Student: The target is an alpha/beta hydrolase from Clostridium.

Target sequence: MRLEDIKLWEKNVPDADLISTIGDLNNEGLPTLTPYLLKGEKPRPAIIVCPGGSFQFRASIEGEPIAKWLNKIGINAFVLNYRVAPFTPFTSTKDAVRAVRYIRYHALEFNIDPERIGMIGFSAGGYLTAFVGTRFDNGIIEPDSRNAQIMSMFLGEPDFNDPIDQTSCKLNAIILCYAETSPFSMEKLPPDS

Starting minibinder sequence: MYRIASVTARLSDDGKTRSYPVRFPRDADDDDVERFLRYFLKLWIDDDITLHLVIRFDDDDDD

Structure prediction before any mutation:
């Protein structure tokens, strides 16, 4: 069942200063989730849907249709309305990480299994999915690891006063659909597998 | 508008990773891909595993 859009931050949205510099583009500077939740008493998995669009837009055919398909197979879904141009893909990555943390933090409220949160991404959304799924792991990241360094570069330090920022962004499933493979081929995306 | 060349599914169970590389025919359609996605997502739903699923497009002439 599709529900009202959820703001990823109620206030203090990261990188929001860009809006004040270039003006408010119809409130599209606020990242949200569109929930598609299952009914029932048993907690079920969830998958975050990241549409493509070259970081310029979000393709609607890679949003709601995918979320509804996930519901048919017994998976809760959230379409991630991540920020696109004029925001950089760096900002989009912050939105994707926050989405995982938000859903896990509120998992009981959503009737979601917090240990079964995944992400499916198409094209540019596949880049977000791969980045979050292969480089960030709150349960395994050593403080001096390459993943910890990358997380610090893109996300900054966590807000220790925000319990959502203290919640793991680990993904339990990643599904990459036609993510660009040639720029990733050699050293920039070695999976630790 | 894409042609799906391969799917790689990686499952991790008790720290063990299994990989299931699958090549699709060049004329595989969305129903073929959906069946494979559904199969692996059902495994993920039913078991305590981690799923890494990669769907790649056929470029031109690897075959």
């Amino acid at each position: 069942m599709r529900l009202e859009d959820i703001k990823l931050w109620e206030k203090n949205v990261p990188d929001a200063d860009l809006i004040s510099t270039i003006g408010d583009l119809n409130n599209e500077g606020l990242p949200t989730l569109t929930p598609y939740l299952l009914k029932g008493e048993k907690p079920r998995p969830a998958i975050i849907v990241c549409p493509g669009g070259s970081f310029q837009f979000r393709a609607s055919i890679e949003g709601e249709p995918i979320a509804k398909w996930l519901n048919k197979i017994g998976i809760n879904a959230f379409v991630l309305n991540y920020r696109v141009a004029p925001f950089t893909p760096f900002t989009s990555t912050k939105d994707a990480v926050r989405a995982v943390r938000y859903i896990r933090y509120h998992a009981l409220e959503f009737n979601i299994d917090p240990e079964r949160i995944g992400m499916i991404g198409f094209s540019a959304g596949g880049y977000l999915t791969a980045f979050v799924g292969t480089r960030f792991d709150n349960g395994i990241i050593e403080p001096d690891s390459r993943n910890a360094q990358i997380m610090s570069m893109f996300l900054g330090e966590p807000d220790f006063n925000d319990p959502i920022d203290q919640t793991s962004c680990k993904l339990n499933a990643i599904i990459l659909c036609y993510a660009e493979t040639s720029p990733f081929s050699m050293e920039k995306l070695p999976p630790d597998s | 508008m894409y042609r799906i060349a391969s799917v790689t599914a990686r499952l991790s169970d008790d720290g063990k990773t299994r990989s299931y590389p699958v090549r699709f025919p060049r004329d595989a359609d969305d129903d073929d891909v959906e069946r494979f996605l559904r199969y692996f997502l059902k495994l993920w739903i039913d078991d305590d595993i981690t799923l890494h699923l990669v769907i790649r497009f056929d470029d031109d002439d690897d075959d």

Tutor: The structures and binding changes here all come from a prediction model's assessment of each variant's interface, not from measurement.

Student: What do the binder substitutions W44N and D48E do in the first round?

Tutor: Predicted binding is greatly reduced. W44, on the binder's helix, nestles among target residues including P45, I47, I75, I117 and A173, and hydrogen bonds to the target's N172 backbone. Binder loop residue D48 forms a salt bridge with target R116. The variant cannot be placed reliably. Glutamate keeps the charge, whereas asparagine cannot fill a tryptophan's space, so W44N is the likelier cause.

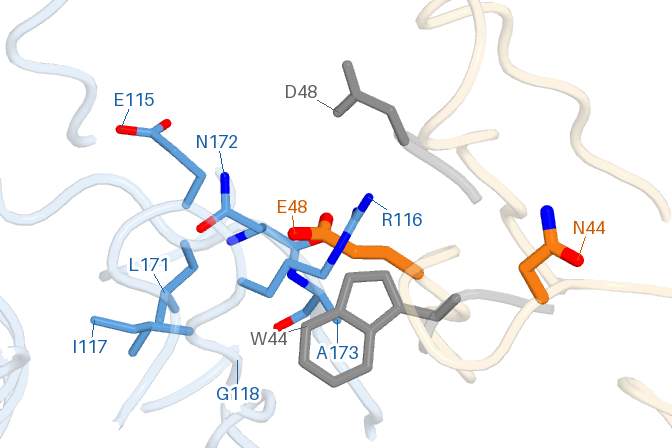
W44N and D48E overlaid on the earlier pose, with old side chains gray, new ones orange and target residues, including R116, I117 and N172, blue. Dashes in these pictures mark polar contacts in a single prediction; the discussion ignores those that don't recur across predictions.

Student: What about D13R, R38E, D47N and F57E, again on the starting design?

Tutor: Computed binding goes up sharply, and this becomes the reference, the best design so far and the one to build on. On the helix, R38 rests against target I73; E38 keeps that contact and also lies against target W69, hydrogen bonding to it. A carboxylate suits the indole NH, which may explain the gain, though no substitution is isolated.

Binder position 13 stays off the interface, N47 retains a backbone hydrogen bond to target R116, and E57 lies against target Y178 as F57 does. The gain comes despite lost packing at T50, L51 and V54 in the binder's third strand.

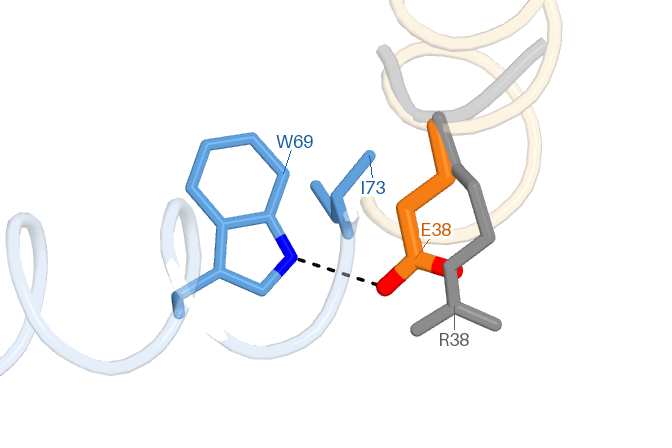
R38E beside target W69 and I73.

Student: How do L37F and E38D fare?

Tutor: Predicted binding is much weaker, so neither is kept. F37, on the helix, preserves leucine's contact with target W69 and reaches target P183. D38, however, loses the hydrogen bond and only grazes the target's W69 and I73. Aspartate has glutamate's charge but may be too short here; the bulkier ring at 37 could also contribute.

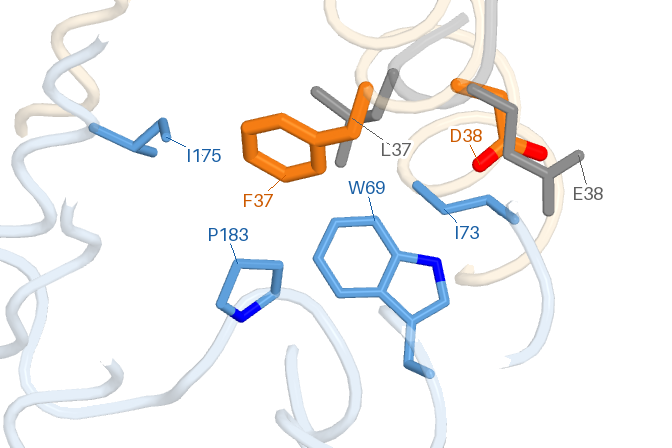
E38D and L37F with target W69, I73, I175 and P183.

Student: And the round with Y2K, L51A, H52Y and L53Q?

Tutor: That set is computed to be highly unfavorable. In the reference, the binder's third strand pairs with a target strand through backbone hydrogen bonds, L51 to target N172 and I174, and L53 to target I174 and L176. The side chains of H52 and L53 meet target I174 and I175 respectively, while binder loop residue Y2 has no lasting contact. The variant has no dependable bound arrangement. Polar glutamine against isoleucine, or the smaller residue at 51, may undermine the pairing.

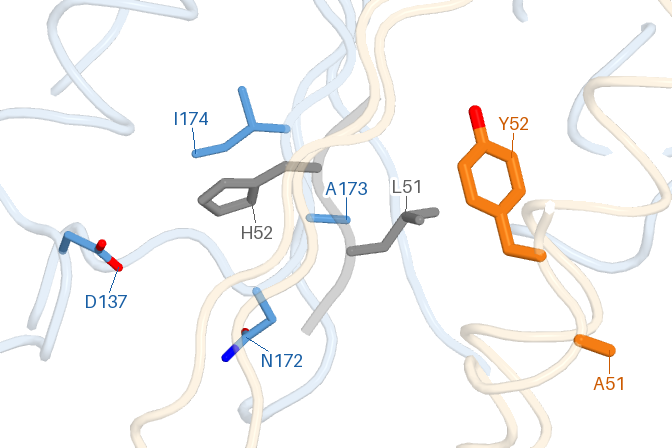
H52Y and L51A overlaid on the earlier pose, near target N172, A173 and I174.

Student: What happens with E34R and L53K?

Tutor: Computed binding goes down steeply, and the reference stands. Helix residue E34 touches and hydrogen bonds to target W69, and L53 covers target I175; with the substitutions, the binder's position becomes uncertain. Putting a charge against a hydrophobic side chain is usually costly, so I suspect lysine, without excluding the charge reversal at 34.

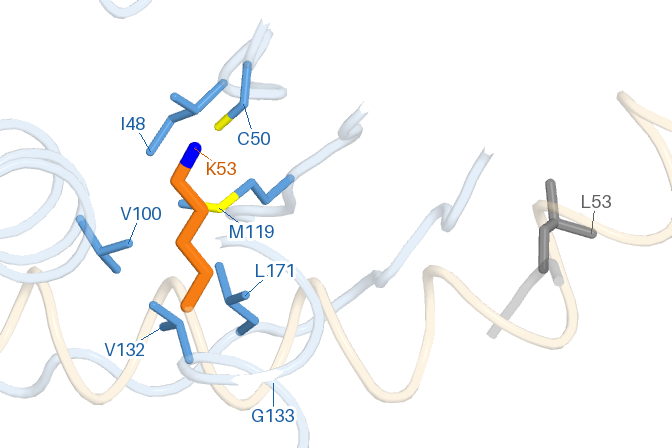
L53K overlaid on the earlier pose, with target residues including I48, M119 and L171.

Student: What comes of L41A with V54F?

Tutor: Predicted binding is reduced. From the helix, L41 reaches the target's W69, I73, I75 and I175, whereas alanine merely brushes I73 and I75. On the binder strand, F54 makes fuller contact with target L176 than valine does. That apparently cannot make up for removing leucine from a hydrophobic cluster, and both are dropped.

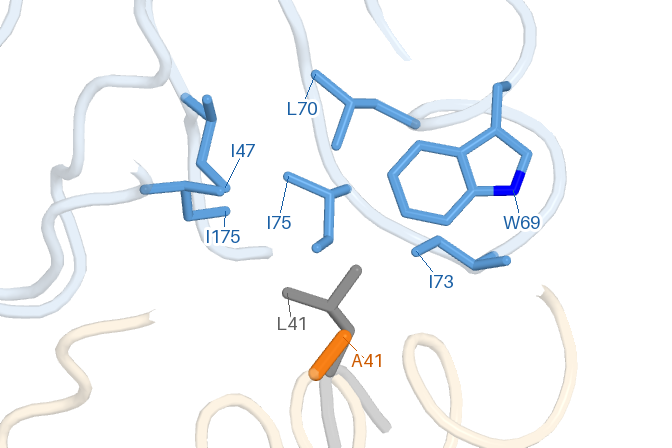
L41A among target I47, W69, L70, I73, I75 and I175.

Student: Suppose the substitutions are Y2F, E34K, L37V and L51H.

Tutor: Then predicted binding is far weaker. In the reference, E34 and L37 both contact target W69, L51 pairs with the target strand, and Y2 makes no steady contact. No trustworthy complex emerges for the variant. Valine is less suited to a helix than leucine, and histidine adds polarity to the paired strand, but the contacts cannot single out a cause.

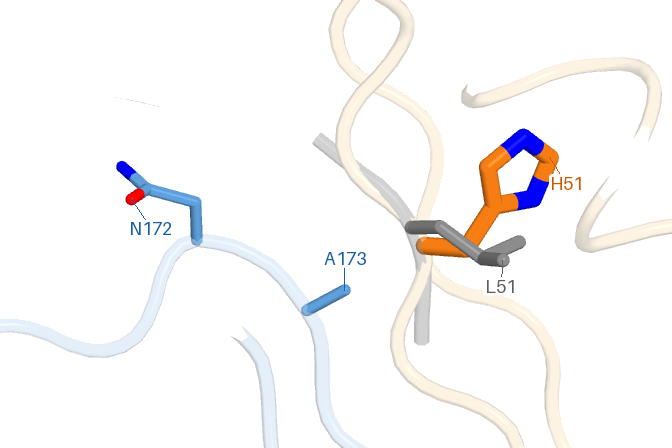
L51H beside target N172 and A173.

Student: How does the round with D48P and I55V turn out?

Tutor: Predicted binding is improved, making this the new reference. Loop residue D48 by now only skims target R116, and proline does the same. V55 keeps the strand's backbone hydrogen bonds to target L176 and Y178 and its packing with target C177, but loses isoleucine's packing with Y178. These contacts don't explain the gain. Proline might stiffen the loop, and valine is well suited to a strand.

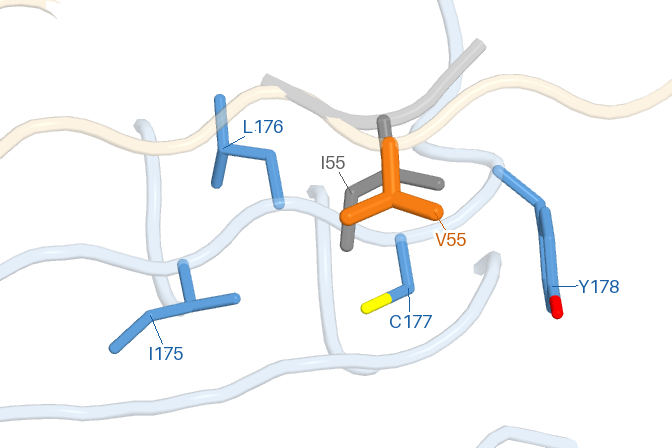
I55V with target I175, L176, C177 and Y178.

Student: What is the effect of I4M, E34A, P48A and R56Y?

Tutor: Computed binding goes down, so they are set aside. A34 gives up the hydrogen bond and most of the contact with target W69. Binder loop position 4 loses its faint touch on target Y178, strand position 56 gains one, and A48 stays marginal to target R116. The binder also shifts, bringing its V54 against target L176, so the loss is hard to assign to any one substitution.

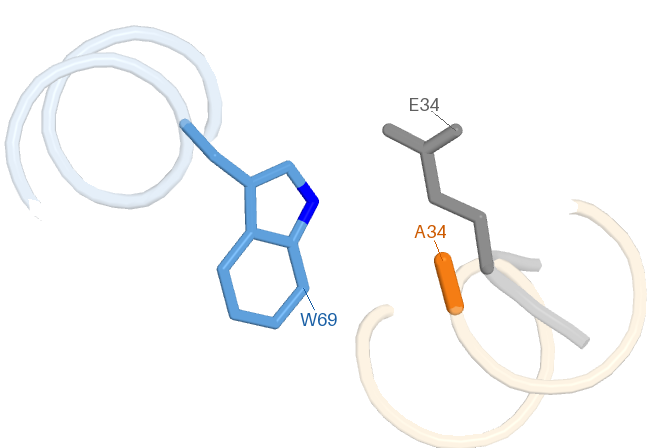
E34A next to target W69.

Student: And L37Y together with E57W?

Tutor: The pair is computed to be strongly unfavorable. Y37 keeps the contact with target W69 and extends to target I175 and C177, while W57 lies on target Y178 as glutamate does. Binder V54 gains packing with target L176, but binder I45 and V55 lose theirs with target P45 and C177 respectively. The larger rings may disturb the neighboring fit, so extra contacts at one position need not help overall.

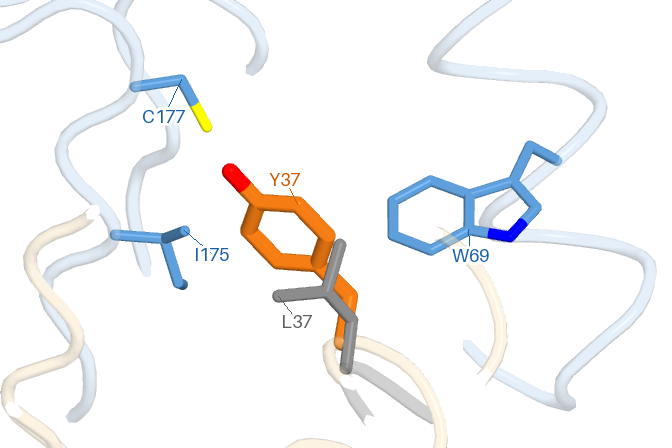
L37Y with target W69, I175 and C177.

Student: Where do P48F and L53K lead?

Tutor: To much weaker predicted binding. P48 has little contact with target R116 to lose, whereas L53 sits within the strand pairing, against target I175. The variant has no reliable placement, just as when L53K accompanies E34R. That strengthens the suspicion that lysine is poorly tolerated there.

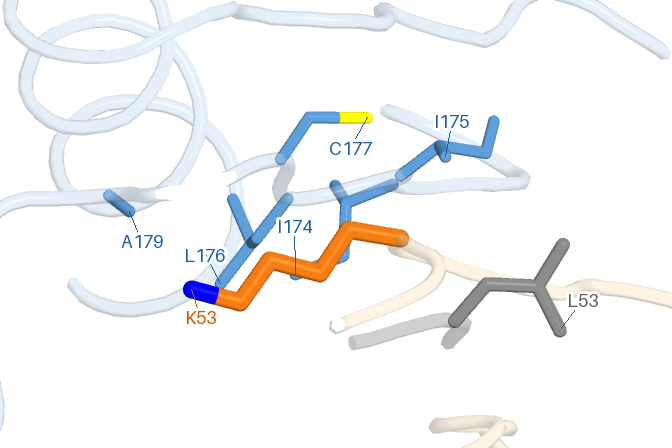
L53K overlaid on the earlier pose, near target I174, I175, L176 and C177.

Student: What about N47D and L53Y?

Tutor: Predicted binding is severely reduced. The reference has a backbone hydrogen bond from N47 to target R116 and has L53 against target I175, but the variant's contacts are too uncertain to read. Aspartate at 47 makes that same bond in the starting design, which points toward tyrosine. Charge is then probably not the only problem at 53; bulk or a polar tip may also fit badly.

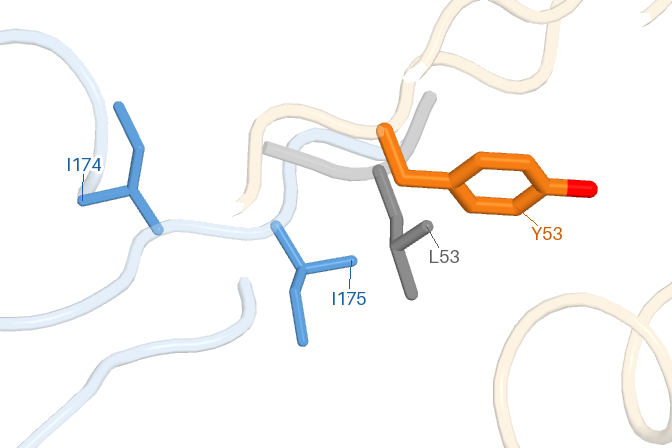
L53Y beside target I174 and I175.

Student: How does the reference respond to L41F, P48S, V54A and V55A?

Tutor: Computed binding goes down a long way. F41 keeps leucine's partners and adds target I47, but its helix neighbors K42 and I45 lose packing with target I73 and P45 respectively. S48 loses the light touch on target R116, A54 remains marginal to target L176, and A55 retains the backbone bonds and contact with target C177. Phenylalanine may nudge the helix outward, or the alanines may destabilize the strand.

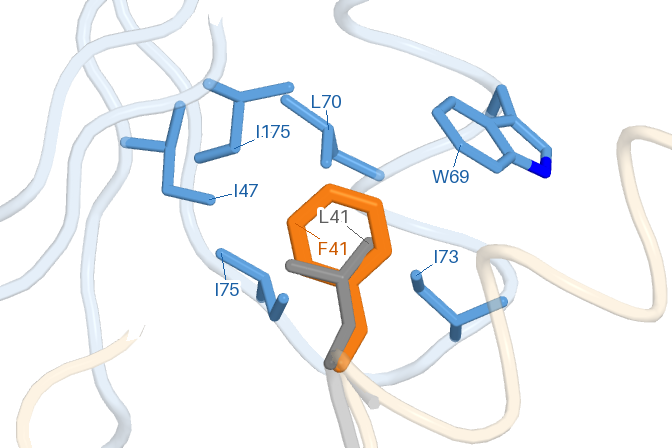
L41F among target I47, W69, L70, I73, I75 and I175.

Student: What does a round with E34A and F36V give?

Tutor: Predicted binding is stronger, and both helix substitutions enter the reference. A34 again loses the hydrogen bond and hardly reaches target W69, position 36 has no stable target contact before or after, and binder W44 loses contact with target G118. Nothing there accounts for the gain, though alanine does favor helices. E34's hydrogen bond appears dispensable, so the earlier loss with E34A may stem from its companions.

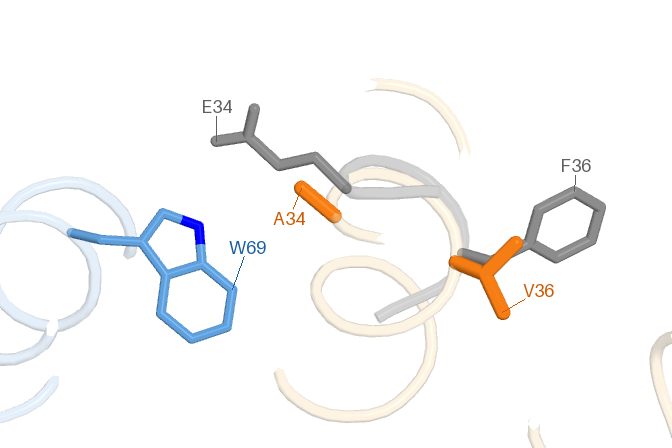
E34A and F36V with target W69.

Student: And E38Q with L53R?

Tutor: That combination is computed to be very unfavorable. It replaces the glutamate bonded to target W69 and the leucine against target I175, and no convincing bound position remains. Glutamine has similar reach and can still accept a hydrogen bond, so arginine is the likelier culprit. Every variant at 53 fares this way, although each carries other substitutions too.

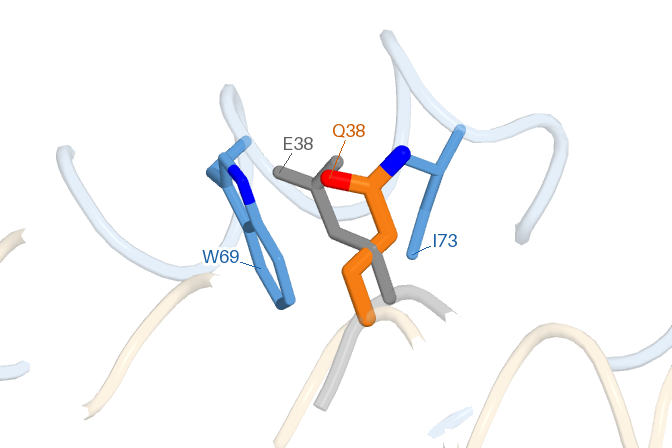
E38Q beside target W69 and I73.

Student: Which design is best overall?

Tutor: The reference carrying D13R, E34A, F36V, R38E, D47N, D48P, I55V and F57E. Its predicted binding is far stronger than the starting design's, and its interface is modelled with confidence.

Final sequence: MYRIASVTARLSRDGKTRSYPVRFPRDADDDDVARVLEYFLKLWIDNPITLHLVVREDDDDDD

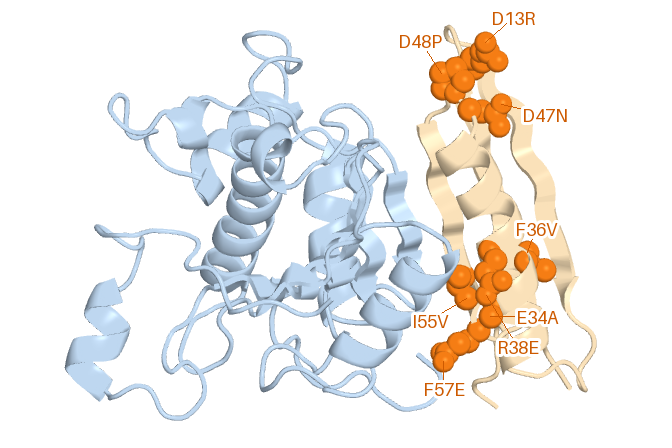
The whole final complex, with the target pale blue, the binder pale orange and side chains that differ from the start as orange spheres.

Student: So what does this target want from a binder?

Tutor: The predictions favor a helix covering a hydrophobic patch, alongside a strand that pairs with the target's backbone from N172 to Y178. On the binder helix, that means tryptophan at 44 among target P45, I47 and I75, leucine at 37 and 41 against target W69, and glutamate at 38, long enough to hydrogen bond to that ring. On the binder strand, positions 51, 53 and 55 supply the backbone bonds, with leucine favored at 51 and 53 and a branched residue such as valine at 55.

Since substitutions come in groups, the individual preferences are inferences. The predictions argue most consistently against charged, polar or bulky replacements at 53. They also discourage shrinking 38, 41 or 44, and putting aromatic rings at 37 or 41, even where those rings touch more of the target.